Mutations in an antibody Fv against a Pseudomonas nucleotidyltransferase family protein

The target is a nucleotidyltransferase family protein from Pseudomonas, or possibly one domain of it: MNRDRTLNLLEKCKPELGKRFGVVRLALFGSTVRDDARPDSDVDILVAFDGPATSERYFGVQFYLEDLLGSSVDLVTEKALRPELKPFIEAEAMNV

The starting Fv, with its heavy (H:) and light (L:) chains each numbered sequentially: VH: EVQLVESGGGLVQPGGSLRLSCAASGFTVSLHAMTWVRQAPGKGLEWVSVIYEDGSTYYADSVKGRFTISRHNSKNTLFLQMNSLRAEDTAVYYCARIKRNGSFFVWGQGTTVTVSS VL: DIQMTQSPSSLSASVGDRVTITCRASQSIDANLNWYQQKPGKAPKLLIFAADILYTGAPSRFSGSGSGTDFTLTISSLQPEDFATYYCQQAYTYSTFTFGQGTKLEIK

Structure prediction before any mutation:
């Protein structure tokens, strides 16, 4: 799935993710945001919540997005960003 | 559906060489971070090496200069070339796939390497 | 390298007991701590990631807590199938990963 299609879907669903799971940040990064993803690439998504990233919130968002996008999602919380990766991920990330 | 199967273990003398293979199915190896982890008999887990999507590689100090992690995209296979083997390299060797958060969420069954005179 | 120290090295407990295993990092690793369960003769399985997020399909009796240097894995009511060795693992650094030495849990 290309970058623009993915961003459009994420933008449309963010209000519902906010209401249902407490999502306050949703951003695309990785090969999809660079528009060089292959059909079997994971869609890399950065997420933040308005409270604890409980298992229910985390996997609720992950399964919702996998169903919406028809692709595997690698969902990363801000607190689990590895420090050495953070500058590179933040530089390419596109928030919706 | 995602699966990893290691092979290539066996008995080898000190100073010898061995190449381990990790065949992947259900995903493309070159699109993910892949790792080797070993476990000596009766001991804990020890991380060995990682290869990232961009081809960068890193090694534990105990194997640096002797082991080489690599992959072959057309075969969808991860490799570990082990040279100058020592008795302390005796272990079950697992391959695993790493998520962006650094968790090892898919593991193979392991292949046994025994380094003995 | 970041050293990971688990405590205790082994313990025995009865079915139904509350079990607590600790993991201490030699420096702050924020919440970049994972837990694995390994049964004899089997590969490890991811149990908890990001210190406190239970992996999909793992039993709800498992929970994780902590940040910084001190982390805890708790089994609220021990079951017979929880007999295993448990490992913590830091994922703070990109170029290295470190496991704790393991905690062997035996059922009385």
């Amino acid at each position: 799935m290309n970058r623009d299609r993915t961003l459009n879907l994420l933008e449309k669903c963010k209000p519902e993710l906010g209401k249902r799971f407490g999502v306050v940040r949703l951003a695309l990064f990785g090969s999809t945001v660079r528009d060089d993803a292959r059909p079997d690439s994971d869609v890399d998504i950065l997420v933040a919540f308005d409270g604890p990233a409980t298992s229910e919130r985390y996997f609720g968002v992950q399964f919702y997005l996998e169903d919406l996008l028809g692709s595997s999602v690698d969902l990363v919380t801000e607190k689990a960003l590895r420090p050495e990766l953070k500058p590179f991920i933040e530089a390419e990330a596109m928030n919706v | 559906e995602v699966q990893l199967v290691e092979s290539g273990g066996g008995l080898v003398q000190p100073g010898g060489s061995l190449r381990l293979s990790c065949a992947a199915s259900g995903f493309t190896v070159s699109l993910h971070a892949m790792t080797w982890v070993r476990q000596a008999p009766g001991k804990g887990l020890e991380w060995v090496s990682v290869i990232y999507e961009d081809g960068s590689t890193y090694y534990a100090d105990s194997v640096k200069g002797r082991f080489t992690i690599s992959r072959h995209n057309s075969k969808n296979t991860l490799f570990l070339q082990m040279n100058s083997l020592r008795a302390e390299d005796t272990a079950v060797y697992y391959c695993a796939r790493i998520k962006r958060n650094g968790s090892f969420f898919v593991w193979g069954q392991g292949t046994t390497v025994t380094v003995s005179s | 390298d970041i050293q990971m120290t688990q405590s205790p090295s082994s313990l025995s407990a009865s079915v139904g007991d509350r079990v607590t295993i600790t993991c201490r990092a030699s420096q702050s690793i924020d919440a970049n701590l994972n837990w694995y369960q390994q049964k004899p003769g089997k590969a490890p399985k991811l149990l908890i990631f990001a210190a406190d997020i239970l992996y999909t399909g793992a039993p709800s009796r498992f929970s994780g807590s902590g940040s910084g240097t001190d982390f805890t894995l708790t089994i609220s009511s021990l079951q017979p199938e929880d007999f295993a060795t448990y490992y913590c693992q830091q994922a703070y650094t990109y170029s290295t990963f470190t496991f704790g030495q393991g905690t062997k849990l035996e059922i009385k």

All structures and binding outcomes here are computed predictions, not experimental measurements.

With tryptophan in place of L:Ala91, is the target predicted to be bound more firmly than by the parent, the best design so far? No, far less firmly. The backbone of this CDR-L3 alanine hydrogen-bonds to the target's Arg82, whereas the mutant has no reliable modelled pose. A large indole ring probably does not fit here, and the starting design remains the parent.

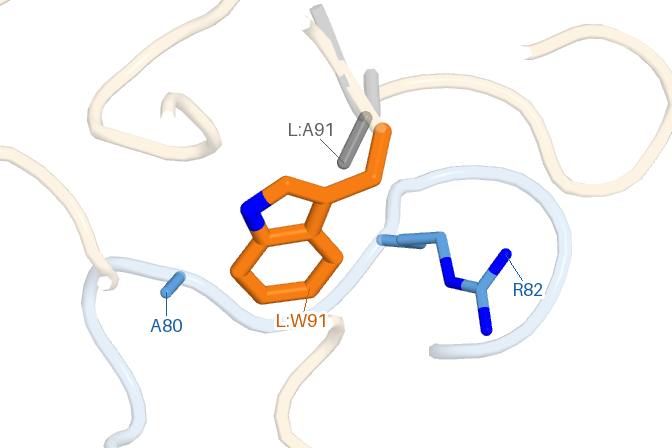
Tryptophan in place of L:Ala91 near the target's Ala80 and Arg82, with the old side chain gray, the new one orange and target residues blue. These views use one predicted model apiece and draw its polar contacts as dashes; the discussion ignores those that don't recur across predictions.

Does aspartate in place of H:Glu53 weaken or strengthen the predicted association? It weakens it, so glutamate stays. This CDR-H2 residue has no steady contact with the target, yet shortening it by one carbon leaves the binding pose uncertain. The contacts do not explain the loss.

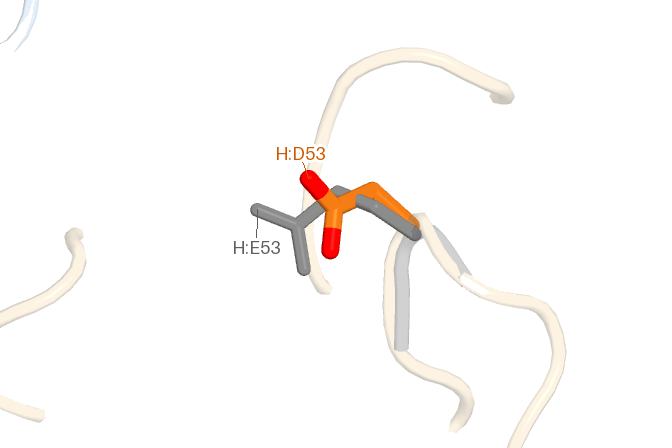
Aspartate in place of H:Glu53, with no target residue close enough to be drawn.

Relative to the parent, would aspartate in place of H:Gly102 be expected to raise or lower binding? Lower it, most likely. The glycine, in CDR-H3, only grazes the target's Arg82, and the mutant cannot be placed with confidence. Although aspartate could in principle pair with arginine, the loop may need glycine's small size or backbone freedom more. Glycine is kept.

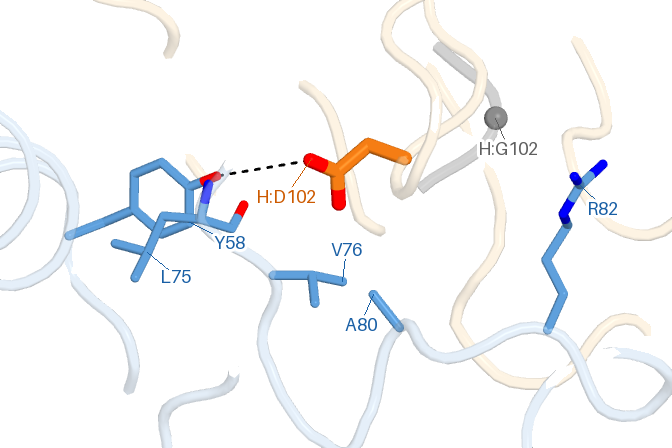
Aspartate in place of H:Gly102, with the target's Tyr58, Leu75, Val76, Ala80 and Arg82.

Is the predicted effect of tyrosine in place of L:Asn32 on affinity positive, negative or null? Strongly negative, and the parent stands. This CDR-L1 asparagine lightly touches every target residue from Lys79 to Pro83. With tyrosine, no dependable pose emerges, which suggests that the stretch passes too close to admit an aromatic ring.

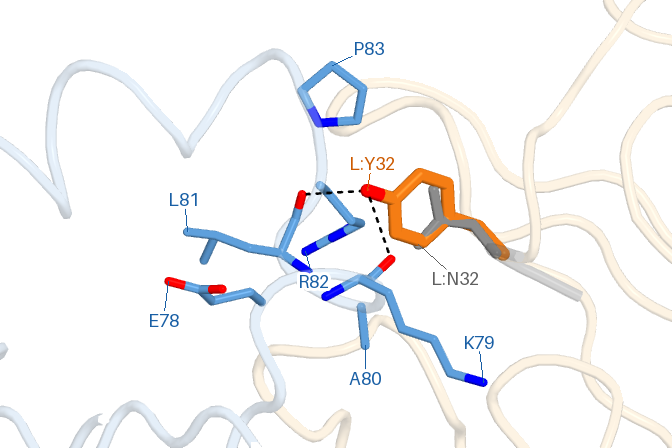
Tyrosine in place of L:Asn32, beside the target's Glu78 through Pro83.

True or false: aspartate in place of L:Tyr94 is predicted to cost the binder some of its binding. True, and the loss is large. In CDR-L3, the tyrosine rests against the target's helical Glu84 and Leu85 and makes a backbone hydrogen bond to Glu84. The mutant's pose is unresolved. Aspartate plausibly removes nonpolar cover from the leucine while bringing a negative charge near the glutamate, and it is not carried forward.

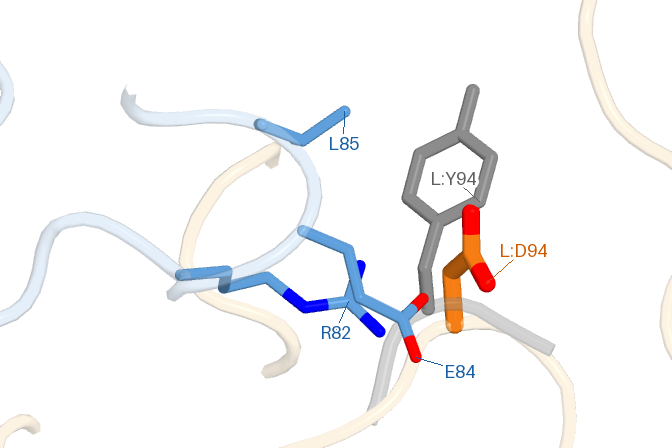
Aspartate in place of L:Tyr94, with the target's Arg82, Glu84 and Leu85.

Does tyrosine in place of L:Phe97 leave the target bound more firmly in the model than the parent does? Yes, more firmly. The CDR-L3 phenylalanine lies against the target's Arg82, and tyrosine keeps that packing while adding a hydrogen bond to the same residue. Meanwhile, H:Tyr52 loses its own hydrogen bond to Arg82. The exchange seems worthwhile, perhaps because one side chain now both supports the arginine and bonds to it. This variant becomes the parent.

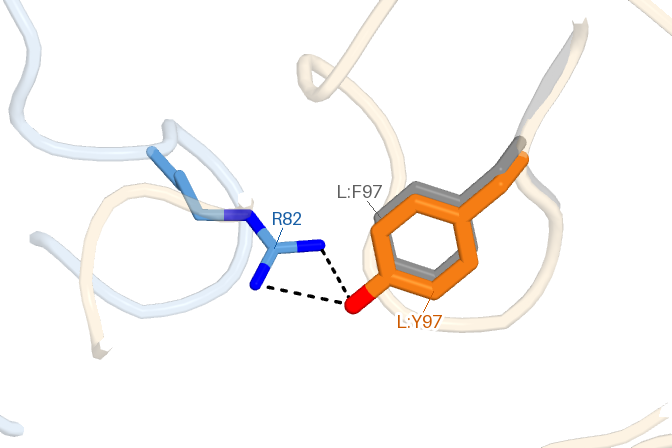
Tyrosine in place of L:Phe97, next to the target's Arg82.

Is tyrosine in place of H:Gly102 predicted to weaken or strengthen the association? To weaken it greatly, so it is dropped. Glycine's faint contact with the target's Arg82 gives way to a complex with no trustworthy pose. A small acid and a large aromatic have both lost ground here, the larger by more, which points to a lack of room or a backbone shape that needs glycine.

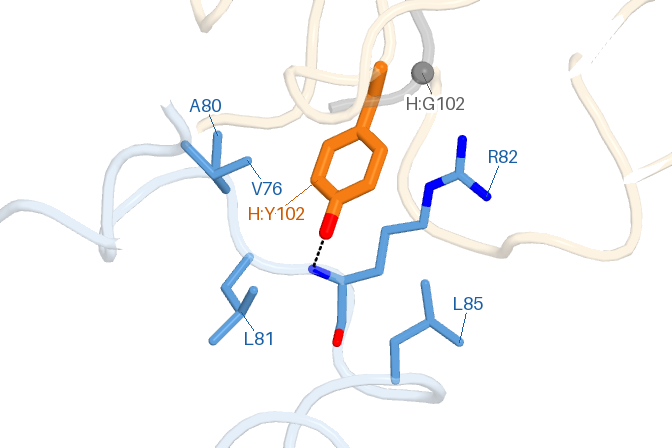
Tyrosine in place of H:Gly102, with the target's Val76, Ala80, Leu81, Arg82 and Leu85.

Would isoleucine in place of L:Tyr94 be expected to raise or lower binding relative to the parent? Raise it, most likely, and by a wide margin. Isoleucine preserves the backbone hydrogen bond to the target's Glu84 and the contact with Leu85, but packs against Arg82 where tyrosine packed against Glu84. A compact aliphatic group probably fits the leucine and the arginine's hydrocarbon stem better than either a ring or a charge does. The new parent carries L:Ile94 along with L:Tyr97.

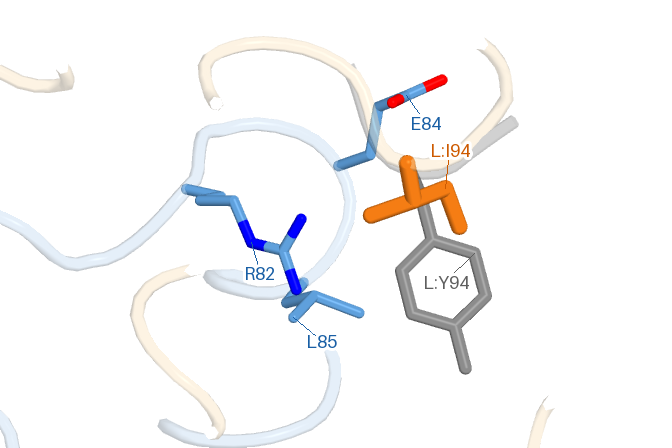
Isoleucine in place of L:Tyr94, with the target's Arg82, Glu84 and Leu85.

Is the computed effect of tryptophan in place of H:Tyr52 on affinity positive, negative or null? Negative, and markedly so. In the parent, this CDR-H2 tyrosine merely brushes the target's Arg82. With tryptophan the model finds no convincing arrangement, possibly because the broad, rigid double ring cannot bend out of the way. Tyrosine stays.

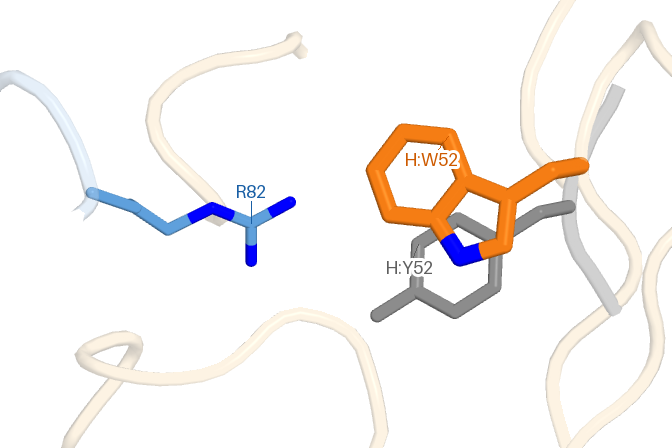
Tryptophan in place of H:Tyr52, near the target's Arg82.

True or false: glutamine in place of L:Ala91 would cost the binder some predicted binding. True, binding is lost, and alanine is retained. In the current parent the alanine makes only slight contact with the target's Arg82, while glutamine hydrogen-bonds to it. Elsewhere, H:Arg100 gives up packing against the target's Val76 and gains it against Phe29, and L:Asn32 settles against the target's Ala80. Taken with the tryptophan result, these shifts suggest that a bigger side chain disturbs the surrounding fit, at a price one new hydrogen bond does not cover.

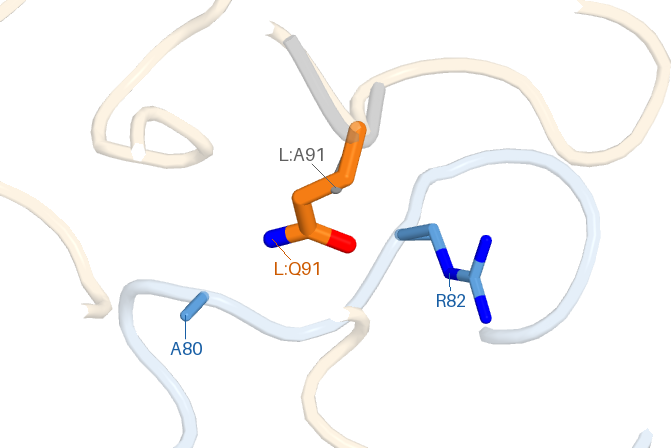
Glutamine in place of L:Ala91, with the target's Ala80 and Arg82.

Is the target expected to be held more firmly with proline in place of H:Asn101? No, much less firmly, and the parent is unchanged. The CDR-H3 asparagine skims the target's Tyr58, Ala80 and Arg82, while the proline variant lacks a credible pose. Proline restricts the backbone and removes its amide hydrogen, either of which could distort the loop that carries H:Arg100 to the target's Asp44 and Asp74.

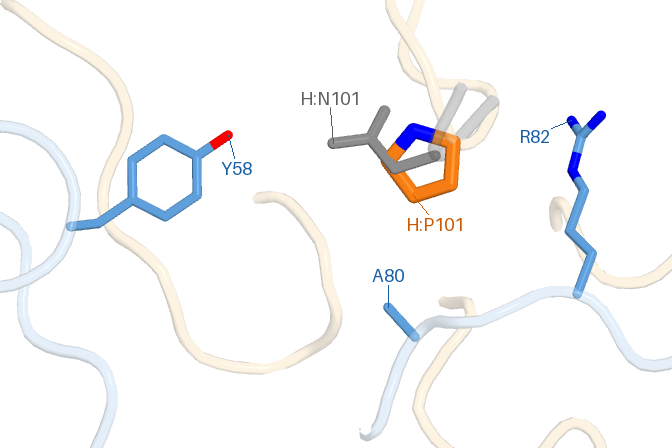
Proline in place of H:Asn101, with the target's Tyr58, Ala80 and Arg82.

Does aspartate in place of H:Asn101 weaken or strengthen the modelled association? It strengthens it. Aspartate itself only grazes the target's Ala80 and Arg82, and loses asparagine's light touch on Tyr58. The new bonds come from H:Lys99, which gains a hydrogen bond to the target's Tyr58 and a salt bridge to its Asp74. The benefit therefore looks indirect: aspartate, close to asparagine in shape, may preserve the loop while its charge helps orient the lysine. H:Asp101 joins the parent.

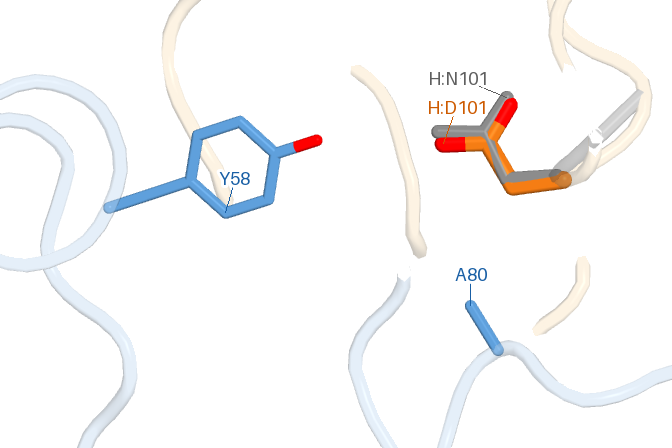
Aspartate in place of H:Asn101, with the target's Tyr58 and Ala80.

Compared with the parent, would leucine in place of L:Ile94 be expected to raise or lower binding? Neither; it would likely leave binding about the same. Like isoleucine, leucine nestles against the target's Arg82 and Leu85 and keeps the backbone hydrogen bond to Glu84, and it also packs against that glutamate. The site appears to care more about aliphatic character and size than about where the chain branches. With no clear gain, isoleucine stays.

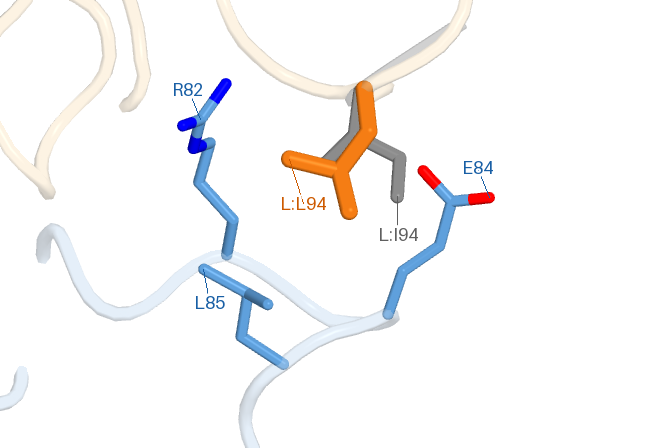
Leucine in place of L:Ile94, with the target's Arg82, Glu84 and Leu85.

Is the predicted effect of arginine in place of H:Tyr52 positive, negative or null? Essentially null, so tyrosine is kept. Where tyrosine hardly meets the target's Arg82, arginine puts a second positive charge close to it. At the same time, H:Lys99 gains a hydrogen bond to the backbone of the target's Leu75, and L:Ile94 packs against the target's Glu84. These gains may offset the repulsion, and a flexible arginine may find room that tryptophan could not.

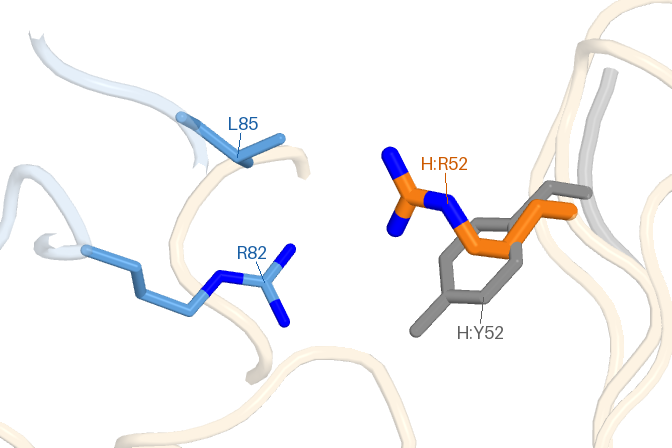
Arginine in place of H:Tyr52, with the target's Arg82 and Leu85.

True or false: aspartate in place of L:Phe49 is expected to cost the binder some of its binding. True, it loses binding and is set aside. This framework phenylalanine lies against Tyr58 and Phe59 on a target helix, whereas aspartate makes only a marginal contact with Tyr58. A short, charged side chain is probably a poor substitute for a ring on this aromatic patch.

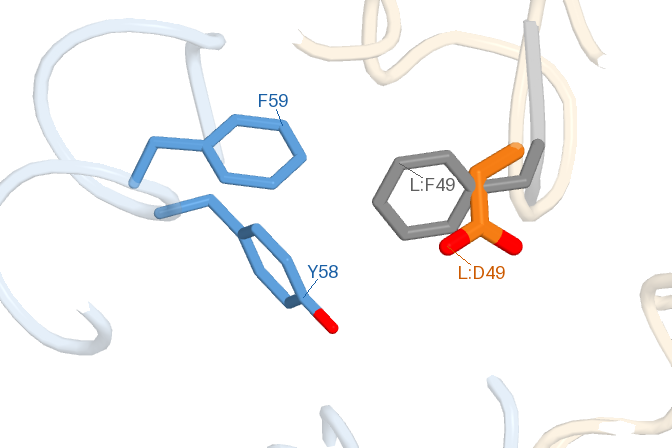
Aspartate in place of L:Phe49, with the target's Tyr58 and Phe59.

The best design overall has tyrosine in place of L:Phe97, isoleucine in place of L:Tyr94 and aspartate in place of H:Asn101. Its interface is modelled with confidence, and it is predicted to bind far better than the starting design.

Its sequence is: VH: EVQLVESGGGLVQPGGSLRLSCAASGFTVSLHAMTWVRQAPGKGLEWVSVIYEDGSTYYADSVKGRFTISRHNSKNTLFLQMNSLRAEDTAVYYCARIKRDGSFFVWGQGTTVTVSS VL: DIQMTQSPSSLSASVGDRVTITCRASQSIDANLNWYQQKPGKAPKLLIFAADILYTGAPSRFSGSGSGTDFTLTISSLQPEDFATYYCQQAYTISTYTFGQGTKLEIK

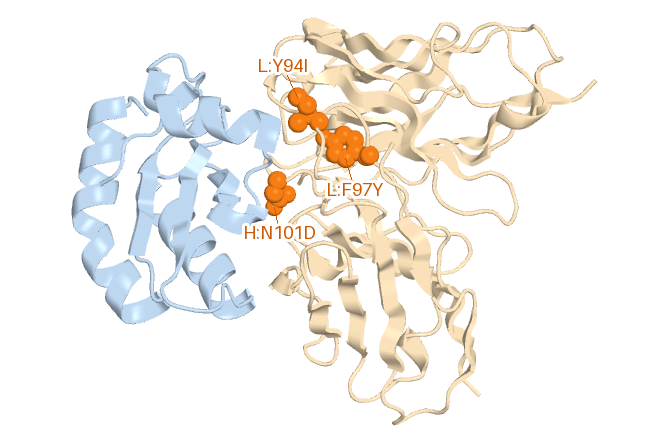
The whole final complex, with the target pale blue, the binder pale orange and the side chains that differ from the start as orange spheres.

Around the target's Arg82, Glu84 and Leu85, the predictions favor a hydrogen-bonding tyrosine at L:97 and a medium-sized aliphatic side chain, isoleucine or leucine, at L:94. At the target's acidic Asp44 and Asp74, they favor the positive charges of H:Arg100 and H:Lys99, the latter apparently helped by aspartate at H:101. The target's Tyr58 and Phe59 are best served by nonpolar packing, with the ring of L:Phe49 joined by L:Ile53, L:Tyr55 and L:Thr56. The modelled interface also includes salt bridges from H:Arg97 to the target's Asp42 and from L:Asp52 to its Lys79, though no trial mutates these.

The predictions favor keeping glycine at H:102, alanine at L:91, asparagine at L:32 and, for unclear reasons, glutamate at H:53. They disfavor tryptophan at H:52, proline at H:101, and aspartate on the nonpolar contacts at L:49 and L:94. Above all, they argue against crowding the target's loop around Arg82, where an added hydrogen bond appears to pay only if the side chain making it fits.